# Substitutions in a minibinder against a dodecin domain-containing protein

The target is a dodecin domain-containing protein from Streptosporangiaceae.

Target sequence: MSVRKFPLTLRVAVTGATPDEIREAAVAQALAFFGSSTELDIISAEAEPEGEHHSRYRAVVVFRKVA

Starting binder: SPPEVFEDEFAFRGRRVRVRVVVREDPDRPGYLIVRINDDPPRRYRVVDGILRFQRQIARGTALNFVFRVRDGVLTDIDSYALVLDPAYLRLLQ

In silico complex, binder last:
């Protein structure tokens, strides 16, 4: 029996009014998760309006720790 | 088939978190696998279309998600990830 490692990506769900606000919130959560000095790659980001007036967005940002 | 063991260790909120996943066949229920995560009670999961899915919450708004392909009794990790829901996001789901 062998023990195998599994790869880990991080998916962060945030809200924000602008793309910069969303990115900042997502990066803050990713650094809290991996550690404040961690280098991160954003693998993908998807956002959608969260209301009729499109003043805020819901987003999921996917990170991978830089090897 | 012998049990399959997967393990990872990562930093989480300033602490090291170790996750050990043991998967074995359920001799009494074809199409099901028994999964133990760390010292949690074992749980039975149905394999759907050759895919085994399960999750473990590790904090409020944070869960580990596991997706394995099952073929001929052999598991392959195909999509394992942590999902973090920011507090503002959590409020929208209520």
């Amino acid at each position: 029996m062998s023990v195998r490692k599994f790869p880990l990506t991080l998916r962060v769900a945030v809200t924000g009014a602008t793309p910069d606000e969303i990115r900042e919130a997502a990066v803050a959560q990713a650094l809290a998760f991996f550690g404040s000095s961690t280098e991160l790659d954003i693998i993908s980001a998807e956002a959608e309006p969260e209301g009729e007036h499109h003043s805020r967005y819901r987003a999921v940002v996917v990170f991978r720790k830089v090897a | 088939s012998p049990p399959e063991v997967f393990e990872d260790e990562f930093a989480f909120r300033g602490r090291r978190v170790r996750v050990r996943v043991v998967v074995r066949e359920d001799p009494d229920r074809p199409g099901y696998l028994i999964v133990r995560i760390n010292d949690d009670p074992p749980r039975r999961y149905r394999v759907v279309d050759g895919i085994l899915r399960f999750q473990r919450q590790i904090a409020r708004g944070t869960a580990l998600n596991f997706v394995f392909r099952v073929r001929d009794g052999v598991l392959t990790d195909i999509d394992s990830y942590a999902l973090v829901l920011d507090p503002a996001y959590l409020r929208l789901l209520q």

Nothing here has been assayed: all structures and effects on binding are a model's predictions.

## Trial 1: E7L and F66N

Binder Glu7, in strand 1, lies against target Val3 and pairs backbones with target Arg4. Binder Phe66, in strand 6, rests on target Phe6. The takeaway for E7L with F66N is that predicted binding deteriorates sharply, so the starting design remains the running best. The variant cannot be placed reliably on the target. Losing the ring at 66 may be responsible, though either substitution could contribute.

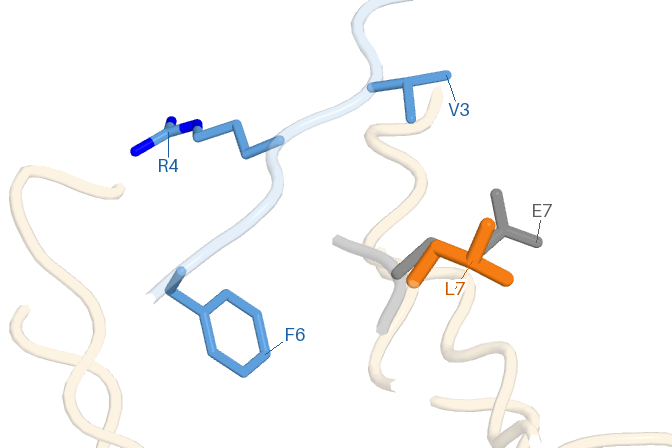
E7L near target Val3, Arg4 and Phe6, with the old side chain gray, the new one orange and target residues blue. Dashes in these pictures mark polar contacts in a single prediction; the discussion ignores those that don't recur across predictions.

## Trial 2: D8N and R16P

Binder Asp8, in strand 1, touches target Phe6, while Arg16 in strand 2 has no lasting target contact. With D8N and R16P, the binder is expected to bind more tightly, and both carry forward. Asn8 keeps the contact and hydrogen-bonds to the target Phe6 backbone, as does binder Glu7. Binder Ile58 reaches target Phe33, though binder Asp77 leaves target Phe6. An amide can donate a hydrogen bond where a carboxylate cannot, which plausibly helps, but Pro16 could also act indirectly.

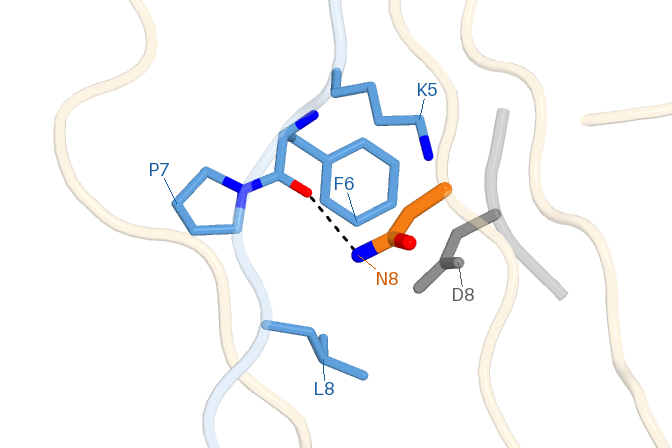
D8N beside target Lys5, Phe6, Pro7 and Leu8.

## Trial 3: A11M and F66M

Binder Ala11, in strand 1, sits against target Phe34, and binder Phe66 against target Phe6. Judged against the running best, A11M with F66M confers greatly diminished predicted binding and is dropped. Met66 still reaches target Phe6, but Met11 only grazes target Phe33 and Phe34. Binder Arg13 and Gly14 lose their backbone bonds to those residues, and binder Ile58 leaves Phe33. Position 11 may suit only compact side chains.

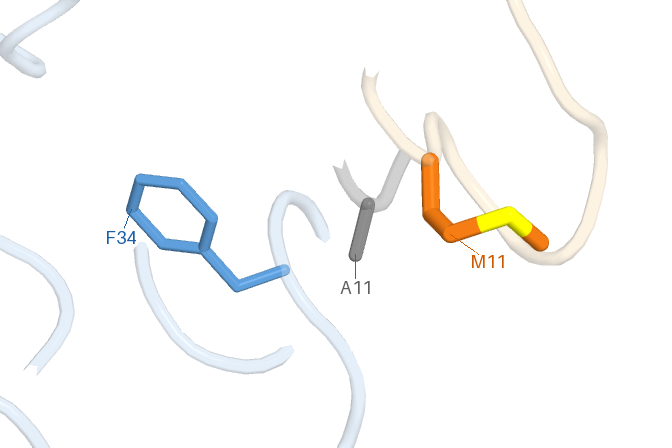
A11M next to target Phe34.

## Trial 4: R20Y and Y89S

Binder Arg20, in strand 2, does not engage the target, whereas Tyr89 in the helix covers target Ala13, Val14, Thr15 and Arg58. Next to the running best, the R20Y/Y89S variant is predicted to bind far worse and is set aside. Tyr20 makes no stable contact, and Ser89 offers just a hydrogen bond to the target Ala13 backbone. Binder Leu93 gains target Ala13, but binder Asp86 lets go of target Ala13 and Val14, and binder Leu92 of target Glu50. Serine is probably too small to replace the ring.

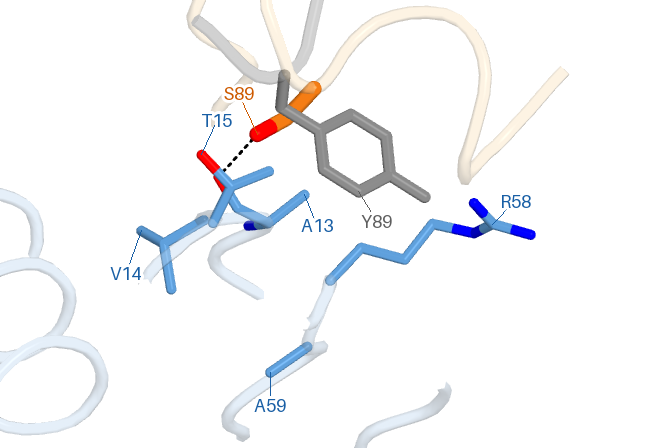
Y89S among target Ala13, Val14, Thr15, Arg58 and Ala59.

## Trial 5: F12I and A88Q

Binder Phe12, in strand 1, leans on target Phe33, and Ala88 in the helix brushes target Thr15. The predicted call on F12I with A88Q is much reduced binding, so neither is kept. Ile12 still meets target Phe33, Gln88 hydrogen-bonds to target Thr15, and binder Leu64 gains target Phe6. However, binder Gly14 loses target Phe34 and binder Ile58 loses target Phe33. A branched aliphatic side chain may support this cluster less well than a ring.

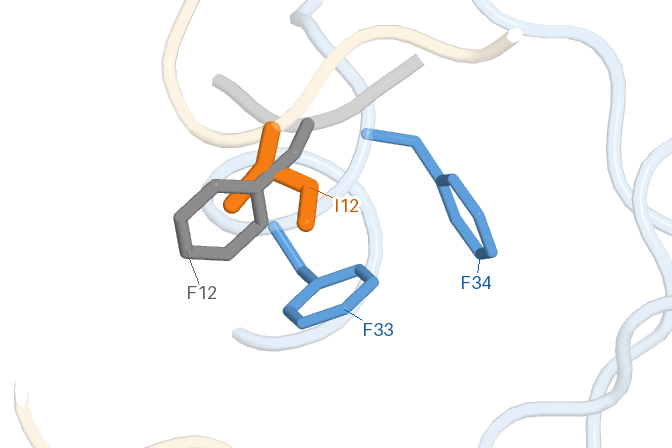
F12I beside target Phe33 and Phe34.

## Trial 6: F10M and L75K

Binder Phe10, in strand 1, bridges target Leu8 and Phe33. Binder Leu75, in strand 7, hydrogen-bonds through its backbone to target Arg4. For F10M with L75K, the takeaway is a steep fall in modelled binding, and the running best stands. No trustworthy complex emerges. Methionine may fill the hydrophobic gap poorly, and lysine would put positive charge near target Arg4.

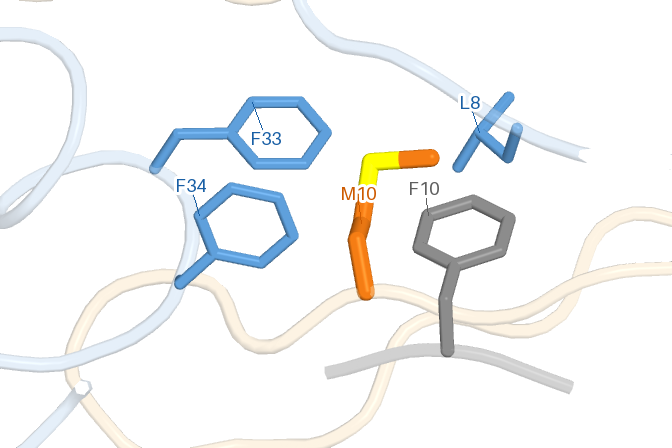
F10M superposed on the earlier design's pose, with target Leu8, Phe33 and Phe34.

## Trial 7: F10Q and V19N

Binder Phe10 spans target Leu8 and Phe33, and Val19 in strand 2 touches target Phe6. With F10Q and V19N, the binder is expected to bind far less tightly, and both are discarded. Gln10 only skims target Phe33 and Phe34, and Asn19 disengages. Binder Ile58 and Thr62 come off target Phe33, and binder Gly14 off target Phe34. Polar amides seem poor partners for these greasy surfaces.

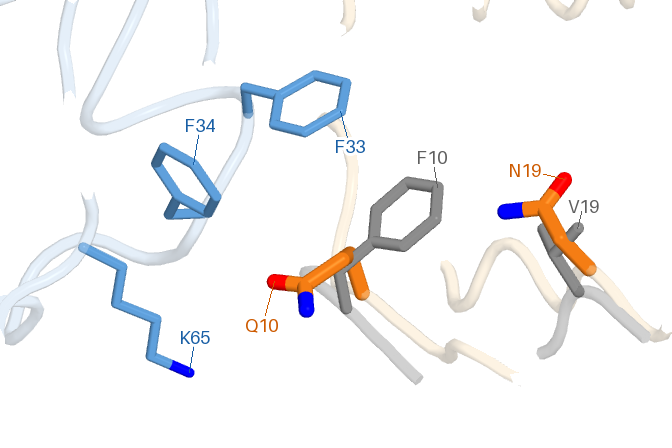
F10Q and V19N, with the old binder superposed on the new pose, near target Phe33, Phe34 and Lys65.

## Trial 8: F66Y and D86N

Binder Phe66 contacts target Phe6. Binder Asp86, in the loop before the helix, pairs backbones with target Ala13, touches target Val14 and hydrogen-bonds to target Gln29. Judged against the running best, F66Y with D86N greatly weakens computed binding and goes no further. The binder's placement becomes uncertain, leaving no contacts to interpret. Both substitutions look conservative, but a hydroxyl at 66 could be costly to bury, and the charge at 86 may matter.

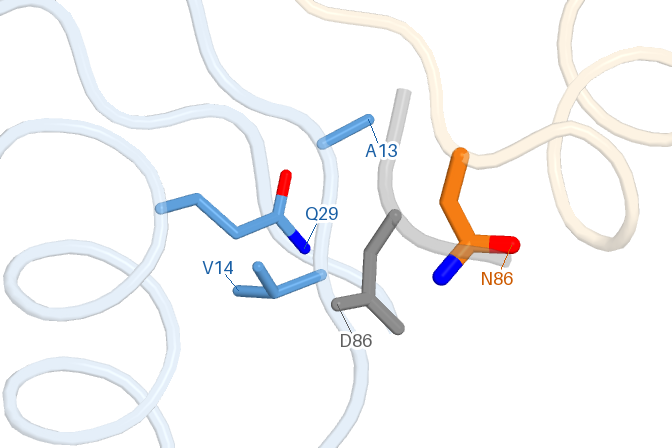
D86N near target Ala13, Val14 and Gln29.

## Trial 9: R13H and F66M

Binder Arg13, in the loop after strand 1, pairs backbones with target Phe33, while binder Phe66 meets target Phe6. The R13H/F66M variant is predicted to bind far worse than the running best, which stays. Met66 keeps its contact, but His13 bonds to the target Ala32 backbone instead. Binder Gly14 loses target Phe34, and binder Ile58 loses target Phe33. Those losses also occur in trial 3, so the shared Met66 is a suspect alongside the shifted loop.

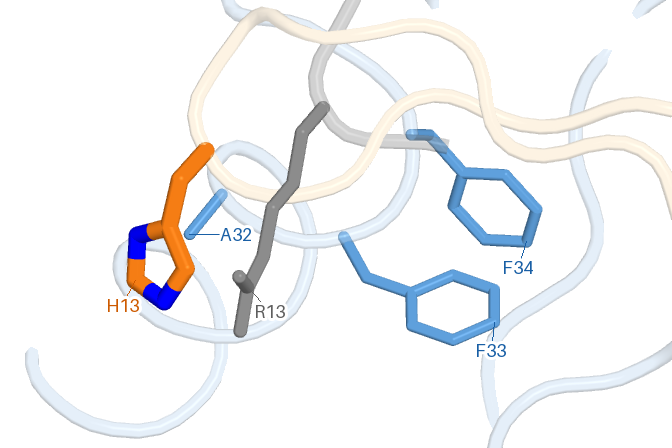
R13H alongside target Ala32, Phe33 and Phe34.

## Trial 10: A11P and L90A

Binder Ala11 touches target Phe34, and Leu90 in the helix has no regular target partner. The predicted call on A11P with L90A is enhanced binding, making this the running best. Pro11 contacts both target Phe34 and Lys65, while Ala90 stays clear. Binder Ile78 and Ser80 engage target Pro7, though binder Phe10 slips off target Phe33. Unlike methionine, proline is compact and rigid and may steady this stretch, but its effect is not separated from that of L90A.

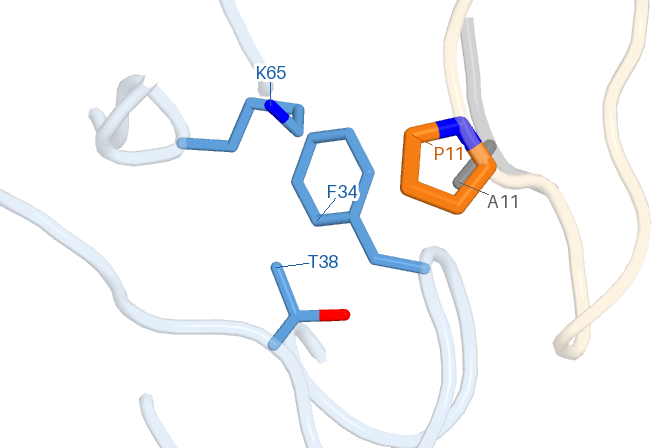
A11P with target Phe34, Thr38 and Lys65.

## Trial 11: D86V and Y89L

Binder Asp86 engages target Ala13, Val14 and Gln29, and binder Tyr89 lies across target Ala13 to Thr15 and Arg58. The takeaway for D86V with Y89L is that predicted binding deteriorates, so neither stays. Val86 keeps the Ala13 and Val14 contacts and touches Gln29 without hydrogen-bonding to it. Leu89 holds the other target residues but misses Arg58. The lost polar bond and shorter reach probably explain the decline, which is milder than with the Ser89 variant.

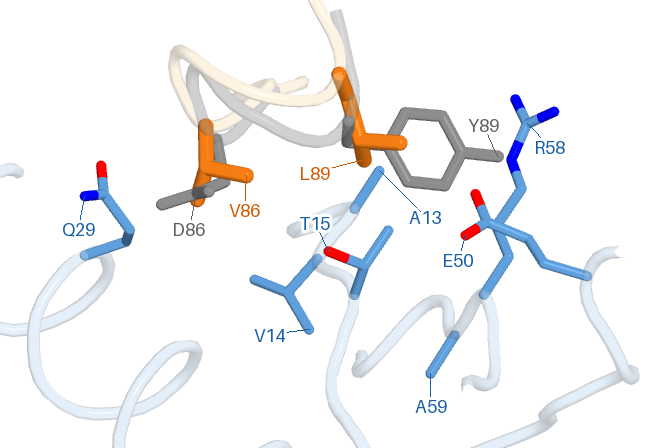
Y89L and D86V around target Ala13, Val14, Thr15, Gln29 and Arg58.

## Trial 12: L75Y and A88Q

Binder Leu75 bonds through its backbone to target Arg4, and binder Ala88 lightly touches target Thr15. With L75Y and A88Q, the binder is expected to bind about as tightly, and the running best is unchanged. Tyr75 preserves the backbone bond and Gln88 hydrogen-bonds to target Thr15 and Arg56, but binder Glu4 loses its salt bridge to target Arg4. These changes may cancel. Since Gln88 is tolerated here, F12I looks the likelier cause of the drop in trial 5.

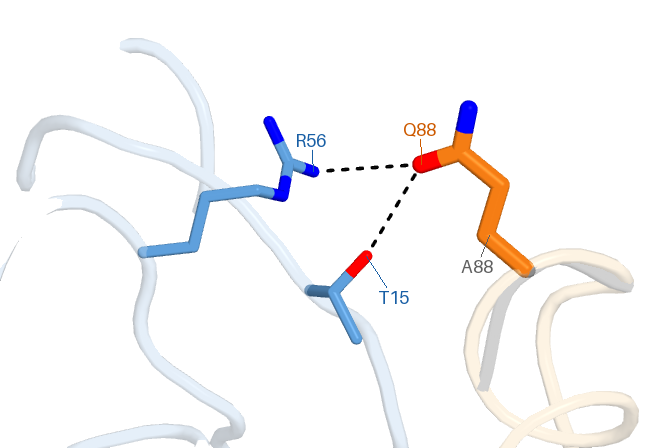
A88Q near target Thr15 and Arg56.

## Trial 13: T62N and L64D

In binder strand 6, Thr62 rests against target Phe33 and Leu64 just reaches target Leu8. Judged against the running best, T62N with L64D confers severely diminished predicted binding and is rejected. The model finds no dependable binding position. An amide and a charge facing hydrophobic target residues would probably be costly to strip of water, and might also disturb the binder's fold.

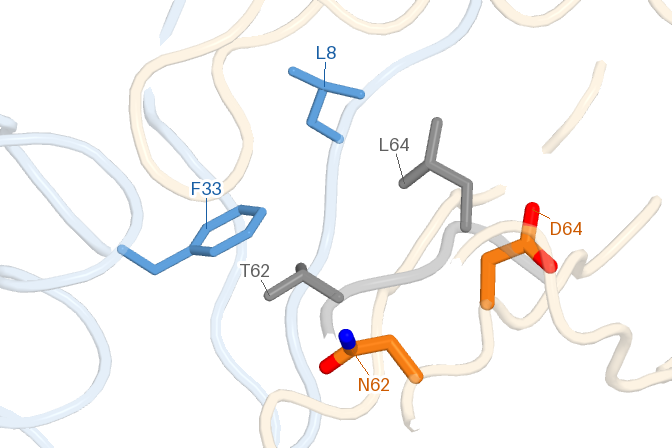
T62N and L64D opposite target Leu8 and Phe33.

## Trial 14: F66N and A82S

Binder Phe66 lies on target Phe6. Binder Ala82, in strand 8, pairs backbones with target Thr9 and Arg11 and touches target Phe33. Next to the running best, the F66N/A82S variant is predicted to bind far worse and is not retained. As with Asn66 in trial 1, no convincing arrangement appears. The repeat implicates the missing ring, though a serine hydroxyl beside target Phe33 may also hurt.

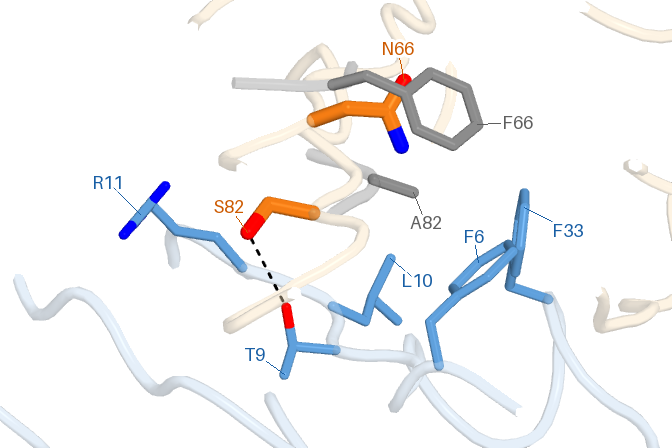
A82S and F66N with target Phe6, Thr9, Leu10, Arg11 and Phe33.

## Trial 15: G61L and N65V

Neither binder Gly61, in a loop, nor Asn65, in strand 6, holds a contact with the target. The predicted call on G61L with N65V is enhanced binding, and both join the running best. Leu61 and Val65 also stay off the target, but binder Phe10 regains target Phe33. The contacts do not explain how. Valine suits β-strands and might stiffen the one carrying binder Thr62 and Phe66.

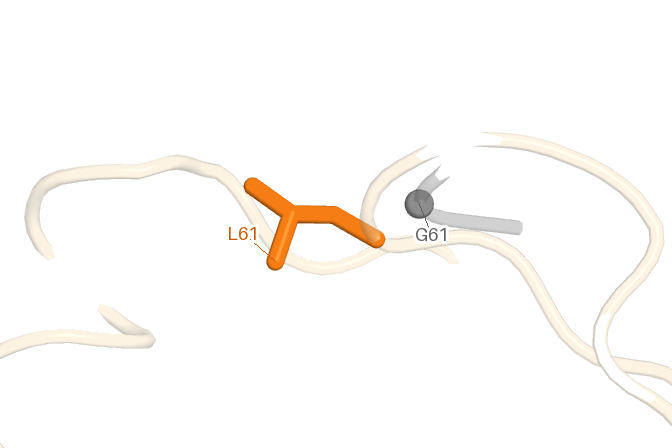
G61L, with the old binder superposed on the new pose and no target residue close enough to draw.

## Trial 16: F12S and L85V

Binder Phe12 sits against target Phe33, and Leu85 in strand 8 grazes target Ala13. For F12S with L85V, the takeaway is much weaker modelled binding, so the running best stays. Val85 settles against target Ala13, but Ser12 scarcely reaches target Phe33. Binder Phe10 exchanges target Phe33 for Phe6, binder Glu7 loses its bond to target Phe6, and binder Asn8 leaves target Lys5. As with Ile12, removing the ring appears to unsettle neighbouring contacts.

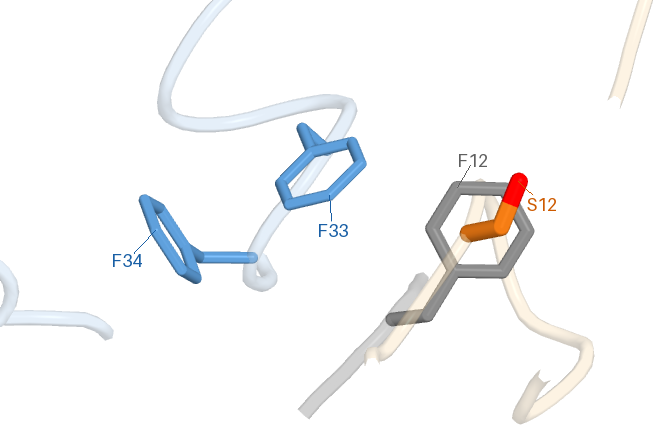
F12S by target Phe33 and Phe34.

## Trial 17: N8G and L75N

Binder Asn8 touches target Lys5 and Phe6 and hydrogen-bonds to the latter's backbone, while binder Leu75 bonds to target Arg4. With N8G and L75N, the binder is expected to bind far less tightly, and neither is adopted. The complex has no well-defined geometry. Glycine removes the amide and probably loosens the strand. Position 75 may also need a large, fairly nonpolar residue, since only the tyrosine variant matches the leucine.

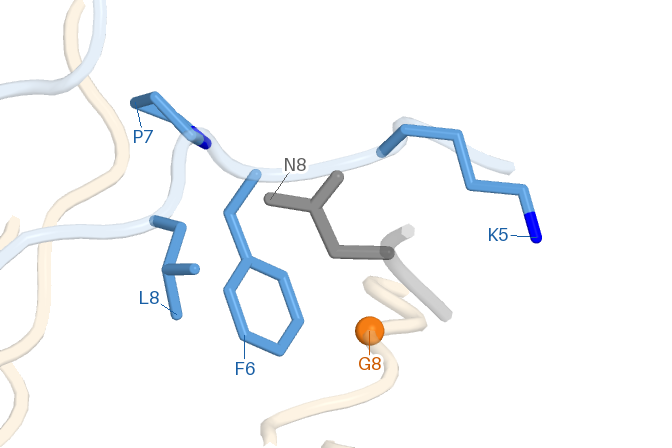
N8G beside target Lys5, Phe6, Pro7 and Leu8.

## The resulting design

The best design overall comes from trial 15 and carries D8N, A11P, R16P, G61L, N65V and L90A. It has a confidently modelled interface and is predicted to bind far better than the start.

Final binder: SPPEVFENEFPFRGRPVRVRVVVREDPDRPGYLIVRINDDPPRRYRVVDGILRFQRQIARLTALVFVFRVRDGVLTDIDSYALVLDPAYARLLQ

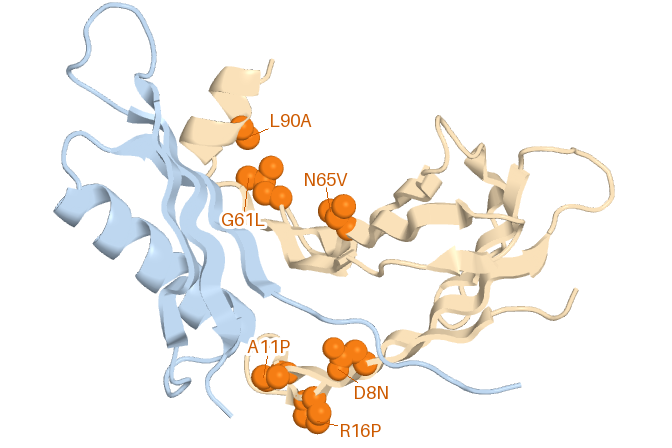
The whole final complex, with the target pale blue, the binder pale orange and side chains that differ from the start as orange spheres.

## What this target wants

The predictions favor a binder that pairs backbones along two stretches: strand 1 with target Arg4 and Phe6, and strand 8 and the following loop with target Thr9, Arg11 and Ala13. Binder Arg13 and Gly14 add backbone bonds to target Phe33 and Phe34.

Target Phe6, Leu8 and Phe33 call for hydrophobic cover, chiefly from phenylalanines at binder positions 10, 12 and 66, supported by Val19, Ile58, Thr62 and Ala82. The favored designs also have an amide at binder position 8, a compact proline at 11 and a large, fairly nonpolar residue at 75. Asp86 belongs beside target Ala13 and Val14, and Tyr89 has the reach to meet target Arg58.

The predictions argue against replacing those phenylalanines, even with other hydrophobic residues, against adding polar or charged groups to the surface they cover, and against shrinking position 89. Extra peripheral hydrogen bonds need not help, whereas substitutions away from the target can. Because every substitution comes with a partner, these preferences for individual positions remain inferences.